Engineer: The target is the bacterial UPF0311 protein HOW73_15465: MQTRPLMTLQLRTAPTQETGEGPHGKQVTFPITGGTFEGQRLRGEVLPGGNDWTVKRADGVLELDLRITLKTDDGALIHMTFEGIRDDDAENGPYFRTLPRFETADPKYAFLNRLLAVGSGEIRAGSPVHEIEELL

The starting nanobody, numbered sequentially along its chain, is: EVQLVESGGGLVQPGGSLRLSCAASDYTFTINTYGWYRQAPGKGREFVAAIDVFDSTFYADSVKGRFTISRDNSKNTVYLQMNSLRAEDTAVYYCAALLGRNSDYDYWGQGTQVTVSS

Co-folded model of the target and the binder:
């Protein structure tokens, strides 16, 4: 299966909201206040108001559920979500993968409505960077 | 308003150990990530170690296996245990606190000097 780069996503957040240990694990919400995305076909800023809803399961695996709006440099709005898995204890080193989805009415970016993507997170200096690739 | 106060720096011989502490005060919300940075004379500030809200730890390659970051939430304190110290570790060490998910830390301590000399 072939992929090609779509964009690099970086997020800024407000203080975390910890619900604590519940029946499904440790729940932590990351409110999104901004960020950037950059690729050959799209670039711009992340709008405030979204969240990453995370749960650390009893087995130590983190589940991610991100919902945000992107604004391109030329003014288009794109709804973006991903679900994901982060496992810091994985056998071959940290495993950090996402399944992004996109939705937009803007004709220039409507190709996003017709593709599937995969993402990988990379942790540098304690901060994640999301590299997102289109499945061909 | 968060204030960070570092302590535990000093003069130590090569191969020795030091434990840095950073006490956080005056905060009303959960700190996402604590970090340690250092700055040697004539160099830029460099990342040393971080610990996130899930207690995952991250280290610069130059300190892996020698330094250990930890936290004690009952005391609002983060620690850096530094073992097998080398002359290259001489720097001012800064504690940092991050509320967001990128490398832009929101709060910084004043720094504590670590000097490794024979």
């Amino acid at each position: 299966m072939q992929t090609r780069p779509l964009m690099t996503l970086q997020l800024r957040t407000a203080p975390t909201q910890e619900t604590g240990e519940g029946p499904h694990g440790k729940q932590v919400t990351f409110p999104i206040t901004g960020g950037t995305f950059e690729g050959q076909r799209l670039r711009g800023e992340v709008l405030p108001g979204g969240n990453d809803w995370t749960v650390k399961r009893a087995d130590g695996v983190l589940e991610l559920d991100l919902r945000i709006t992107l604004k391109t440099d030329d003014g288009a709005l794109i709804h973006m979500t991903f679900e994901g898995i982060r496992d810091d204890d994985a056998e071959n080193g940290p495993y950090f993968r996402t399944l992004p989805r996109f939705e937009t009415a803007d004709p220039k970016y409507a190709f996003l409505n017709r593709l599937l993507a995969v993402g990988s997170g990379e942790i540098r200096a304690g901060s994640p960077v999301h590299e997102i690739e289109e499945l061909l | 308003e968060v204030q960070l106060v570092e302590s535990g720096g000093g003069l130590v011989q090569p191969g020795g150990s030091l434990r840095l502490s950073c006490a956080a005060s005056d905060y009303t919300f959960t700190i996402n990530t604590y970090g340690w940075y250092r700055q040697a004379p004539g160099k830029g500030r460099e990342f040393v170690a971080a610990i996130d809200v899930f207690d995952s730890t991250f280290y610069a390659d130059s300190v892996k296996g020698r330094f250990t970051i930890s936290r004690d939430n009952s005391k609002n304190t983060v620690y850096l245990q530094m073992n097998s110290l080398r002359a290259e570790d001489t720097a001012v060490y800064y504690c940092a606190a991050l509320l967001g998910r990128n490398s832009d830390y929101d709060y910084w301590g004043q720094g504590t000097q670590v000097t490794v000399s024979s």

Analyst: All structures and binding effects here are computed, not measured.

Engineer: How does binding shift, if at all, with T30Y+N102R?

Analyst: Predicted binding shifts downward. These edits enlarge side chains in CDR1 and CDR3, but neither design has a reliable placement on the target, so contacts can't explain it.

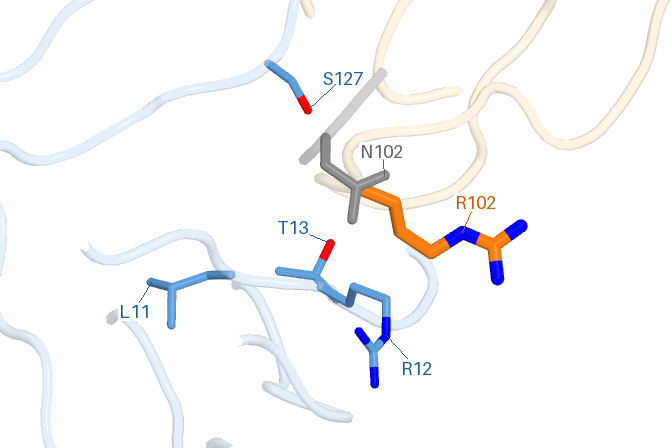
N102R near target R12 and S127, with the old side chain gray, the new one orange and target residues blue. In every panel, a dashed line is a polar contact in that particular model; a bond that most other predictions lack is treated as absent in the text.

Engineer: Is F54I beneficial, detrimental or neutral?

Analyst: Detrimental, by prediction. CDR2 trades an aromatic ring for a smaller, branched side chain, and the placement stays uncertain.

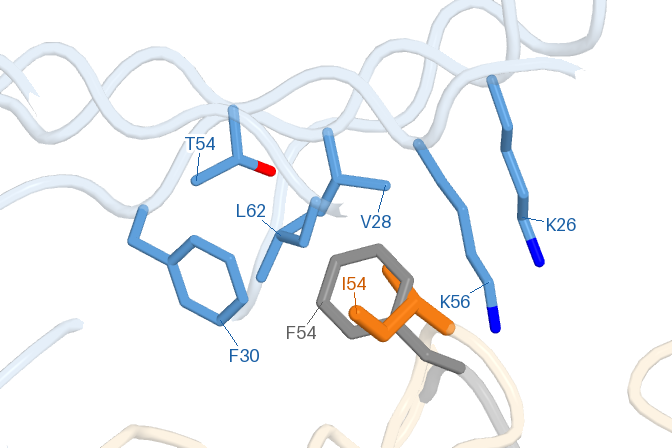
F54I with target V28, F30, K56 and L62.

Engineer: Would F29L+N102D bind any differently?

Analyst: No, predicted binding is essentially unchanged. A smaller CDR1 hydrophobe and a new CDR3 negative charge leave the docking unresolved.

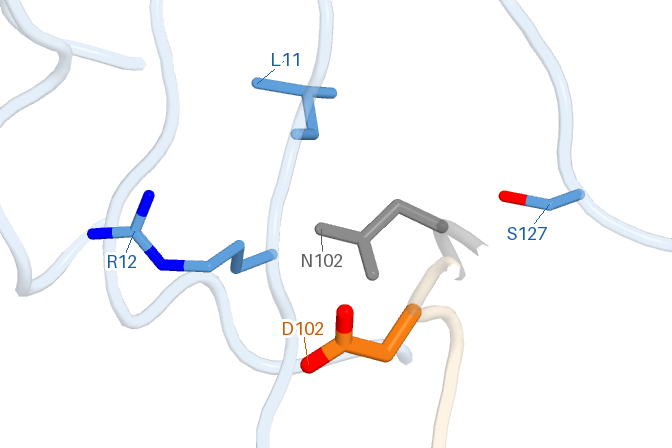
N102D with target L11, R12 and S127.

Engineer: Which way does T30Y+D52W move binding?

Analyst: Downward, in the model. CDR1 and CDR2 each gain an aromatic ring, still without a dependable pose. The starting sequence remains the incumbent.

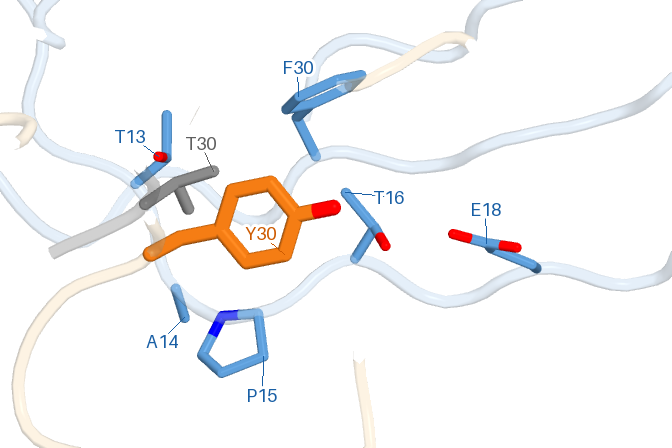
T30Y near target P15 and T16, with the old binder laid onto the new pose.

Engineer: How would you label R101V+N102S?

Analyst: Beneficial in the prediction, making this the incumbent. A credible pose emerges. In CDR3, V101 nestles against target T13, F30 and P128, and its backbone hydrogen-bonds with T13. The backbone of S102 bonds to target S127. A compact hydrophobe plausibly suits this patch better than a long, charged arginine, though the edits share the credit.

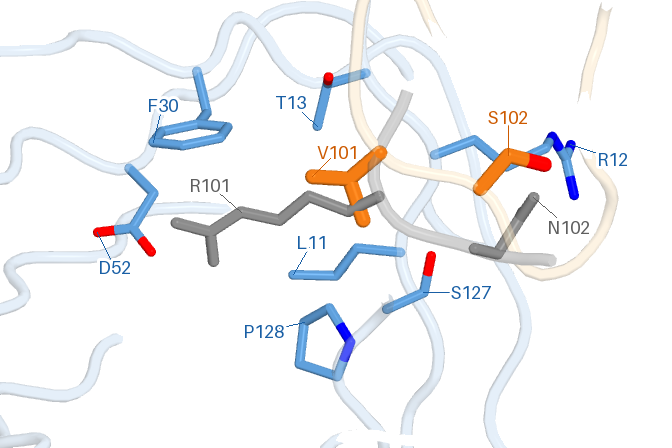
R101V+N102S with target T13, F30, S127 and P128.

Engineer: Does D52Q+G100V bind differently from the incumbent?

Analyst: Yes, far more weakly, the model says, and the pose becomes uncertain. CDR2's D52 forms a salt bridge with target R86, which neutral glutamine cannot. CDR3's G100 skims target T13, A14 and P15, where valine may not fit.

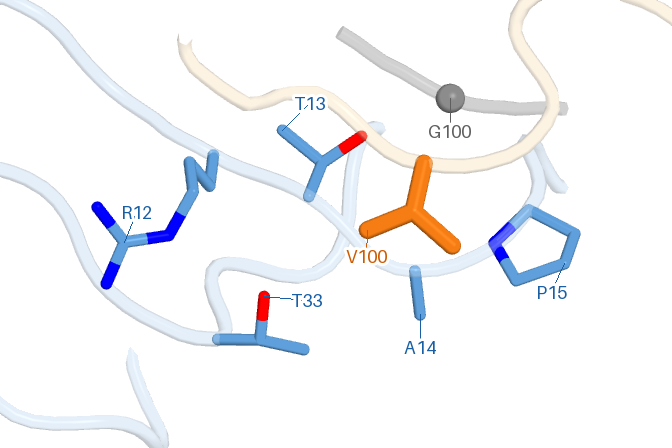
G100V near target T13, A14 and P15, laid onto the earlier design's pose.

Engineer: What shift comes with G100Y+S103R?

Analyst: A large predicted drop, with no trustworthy placement. Tyrosine may crowd the space around G100. Nearby S103 only grazes target Q10, and arginine there could bring positive charge toward target R12.

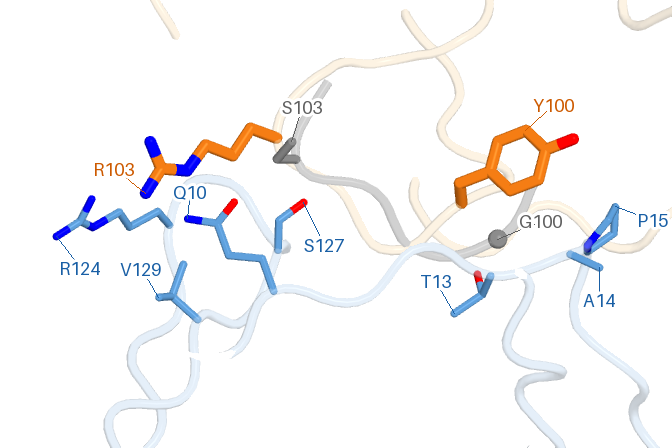
G100Y+S103R with target Q10, T13, A14 and P15.

Engineer: Which label fits S102N+Y105K?

Analyst: Strongly detrimental, as computed, and the docking loses definition. In the incumbent's CDR3, S102 bonds through its backbone to target S127, while Y105 rests against target A125 and hydrogen-bonds to its backbone. Lysine lacks that flat packing surface.

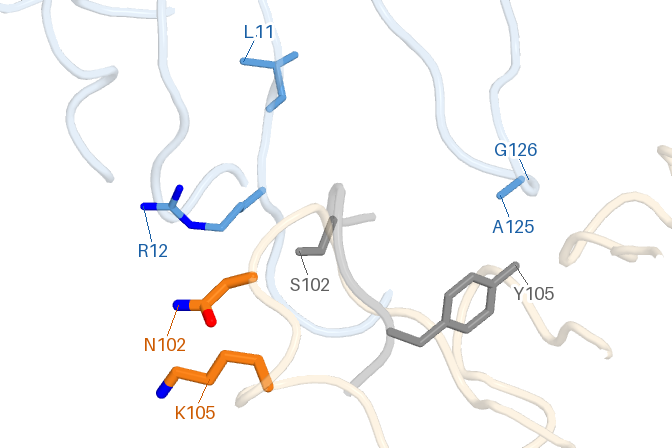
S102N+Y105K near target R12 and A125, laid onto the earlier design's pose.

Engineer: Would S56D+Y105T make a difference?

Analyst: Yes, much weaker expected binding, without a settled pose. CDR2's S56 hydrogen-bonds to both target R86 and D88. Aspartate might suit the first but repel the second, and threonine probably lacks Y105's reach.

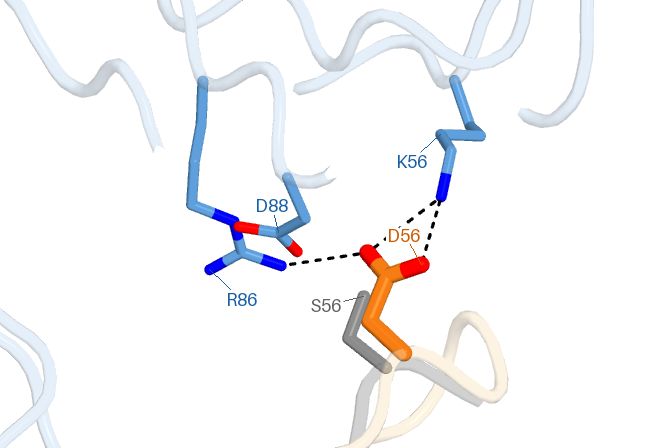
S56D with target K56, R86 and D88.

Engineer: Does binding move with F29W+Y105Q?

Analyst: It falls sharply in the prediction, and the placement is again doubtful. CDR1's F29 lies against target P15, where tryptophan may be too bulky. Every Y105 replacement so far fares badly, suggesting the tyrosine matters, but each comes with another edit.

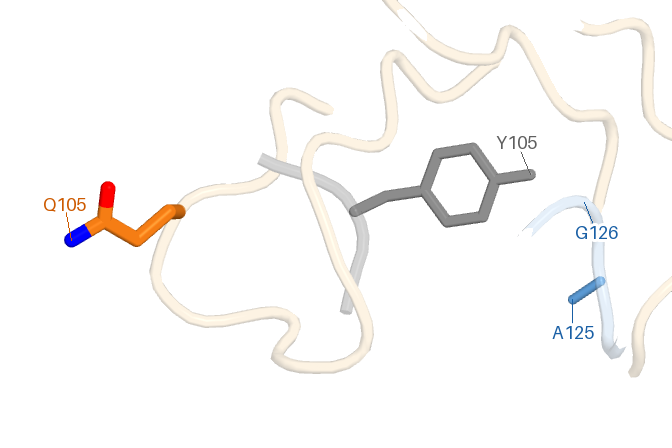
Y105Q near target A125 and G126, laid onto the earlier design's pose.

Engineer: What is the verdict on S103P?

Analyst: Strongly beneficial, by prediction, so it joins the incumbent. Where serine just brushes target Q10, proline packs against both Q10 and R12. Its ring may also stiffen CDR3 in a useful shape. The gain comes despite binder F58 losing its packing with target G126, and V101 with target T13.

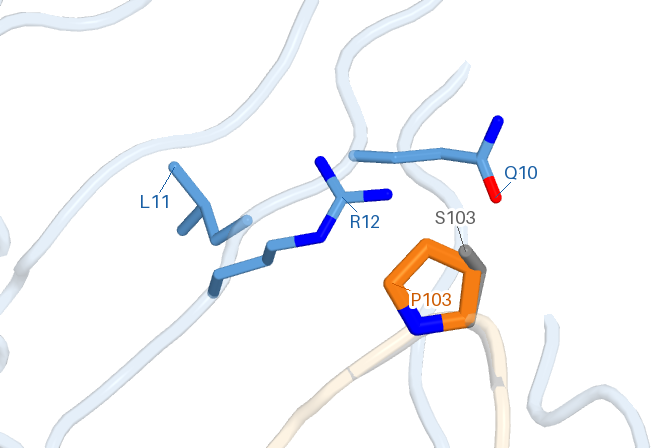
S103P with target Q10, L11 and R12.

Engineer: Would F29L+D104P change binding?

Analyst: Yes, it is modelled as far weaker, with no clear pose. Leucine removes the ring that meets target P15. D104 has only a glancing contact with target R12, but a second consecutive proline could distort CDR3.

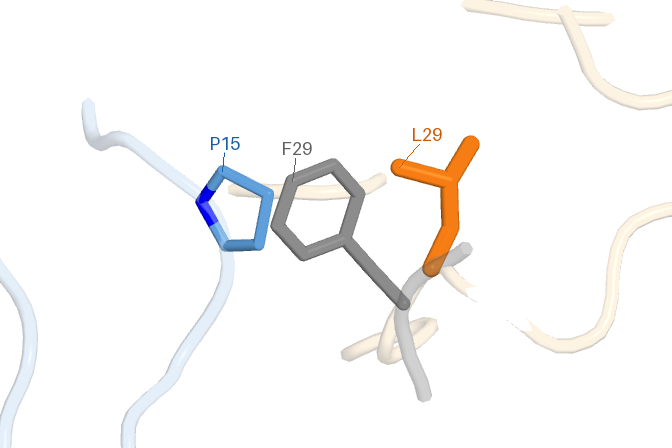
F29L with target P15.

Engineer: How does binding shift with D104E?

Analyst: It hardly shifts in the model, so the incumbent stays. Glutamate keeps the charge and adds length, yet the faint contact with target R12 gives way to no consistent contact at all.

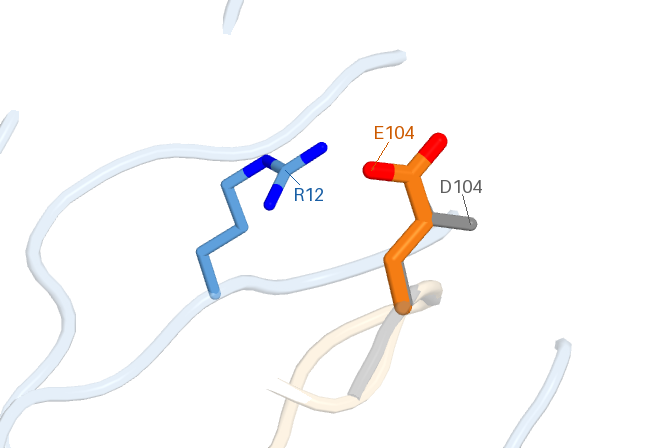
D104E with target R12.

Engineer: Is F29V+F58M beneficial, detrimental or neutral?

Analyst: Computed to be very detrimental. V29 no longer holds target P15, probably because it is too short. In CDR2, M58 keeps phenylalanine's packing with target I123 and adds G126. Binder V101 regains packing with target T13, while P103 loses target Q10. Either missing ring could be responsible.

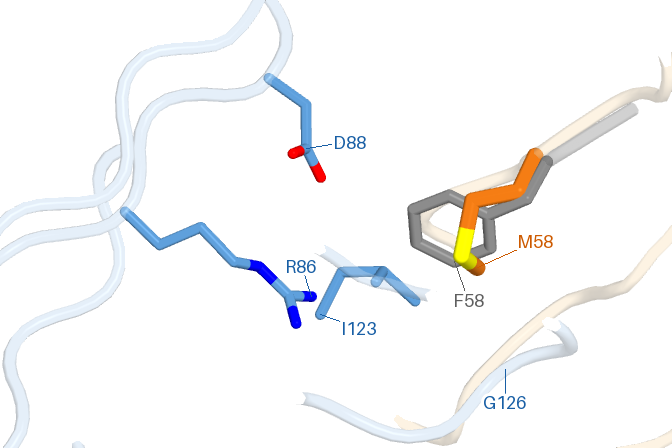
F58M with target I123 and G126.

Engineer: Does L98K+D104E bind any differently?

Analyst: Yes, more strongly by prediction, and both edits enter the incumbent. In CDR3, L98 merely grazes target S127, whereas K98 hydrogen-bonds to the backbone of target G126. E104 now forms a salt bridge with target R12. Binder N32 and L99 gain hydrogen bonds to target T16, and V101 packs with target T13 again. In exchange, V101 and S102 each lose a backbone hydrogen bond, and V53 leaves target E18. Since D104E alone is neutral, lysine seems to contribute, perhaps by reseating the loop.

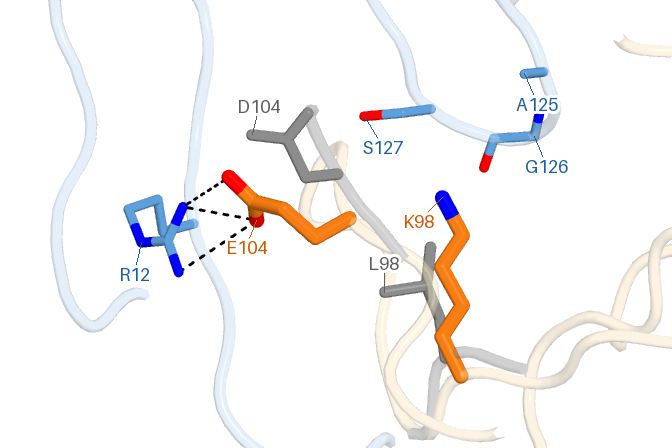
L98K+D104E with target R12, G126 and S127.

Engineer: What shift does T33V+L99E bring?

Analyst: A downward one, as modelled. CDR1 position 33 only skims target G126 either way. In CDR3, E99 still meets target P15 but loses leucine's backbone hydrogen bonds with target T16. Binder F29 also leaves target P15, V53 loses its bond to target K26, and K98 switches from target G126 to A125. A charge may sit poorly against proline, though the edits aren't separated.

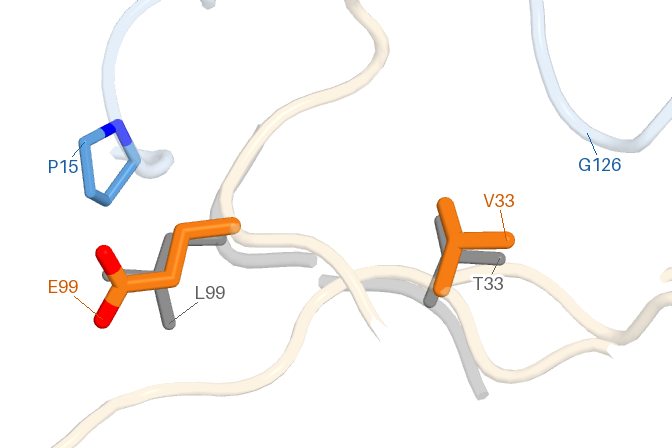
T33V+L99E with target P15 and G126.

Engineer: Which label goes to K98L+V101Y?

Analyst: Highly detrimental in the prediction. Leucine gives up the bond to target G126. Y101 keeps contact with target F30 and P128 and hydrogen-bonds with T13, but packs against S127 in place of T13. Binder N32 and L99 each lose a bond to target T16. Despite some new contacts from S102 and P103, the larger ring may displace the loop, compounding the loss of lysine.

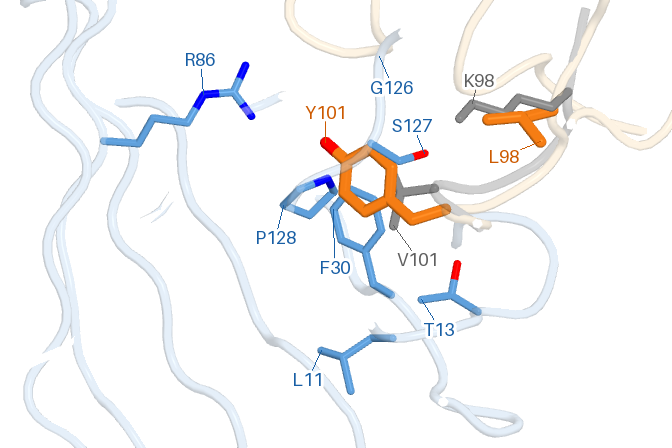
K98L+V101Y with target T13, F30, G126 and P128.

Engineer: Would F54L bind differently from the incumbent?

Analyst: Yes, more weakly, the model predicts. F54 lies against target V28, F30, K56 and L62. Leucine keeps three of these and the backbone bond to K56, but trades F30 for K26, while binder V53 regains target E18. With F54I also worse earlier, this patch appears to prefer an aromatic ring.

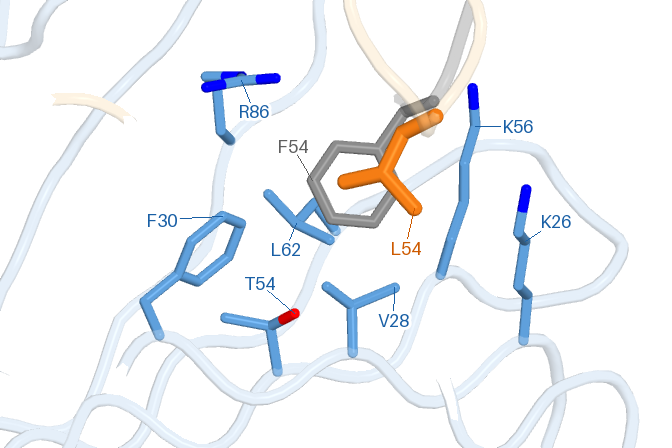
F54L with target K26, V28, F30, K56 and L62.

Engineer: Which design is best overall?

Analyst: The one carrying L98K+R101V+N102S+S103P+D104E, all in CDR3. It is predicted to bind far better than the start, with a well-defined interface: EVQLVESGGGLVQPGGSLRLSCAASDYTFTINTYGWYRQAPGKGREFVAAIDVFDSTFYADSVKGRFTISRDNSKNTVYLQMNSLRAEDTAVYYCAAKLGVSPEYDYWGQGTQVTVSS

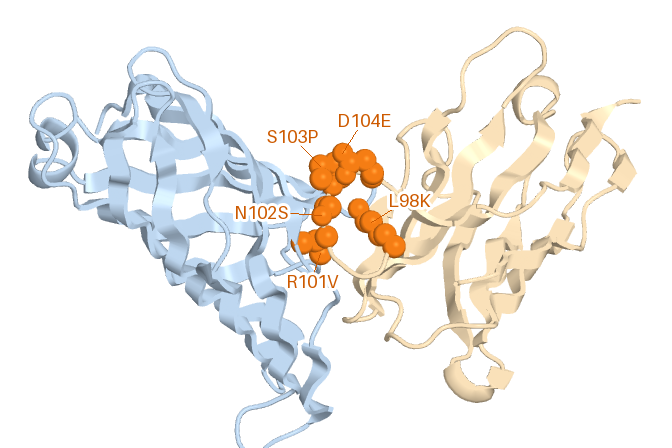
The whole final complex, with the target pale blue, the binder pale orange and side chains differing from the start as orange spheres.

Engineer: What does this target want from a binder?

Analyst: The predictions favor an aromatic ring at binder position 54 and a compact hydrophobe at 101, both meeting target F30, with proline at 103, probably to shape CDR3. Binder F29 and L99 cover target P15, F58 meets target I123, and Y105 and framework F47 meet target A125.

For polar contacts, they favor D52 and S56 facing target R86, S102 bonding to target T13, N32 and the L99 backbone bonding to target T16, and K98 reaching target G126 together with E104 at target R12.

They argue against aliphatic replacements at 54. More tentatively, since the evidence comes from paired edits, they discourage bulk at 100 or 101, negative charge at 56 or 99, proline at 104, and replacing D52, F29 or Y105.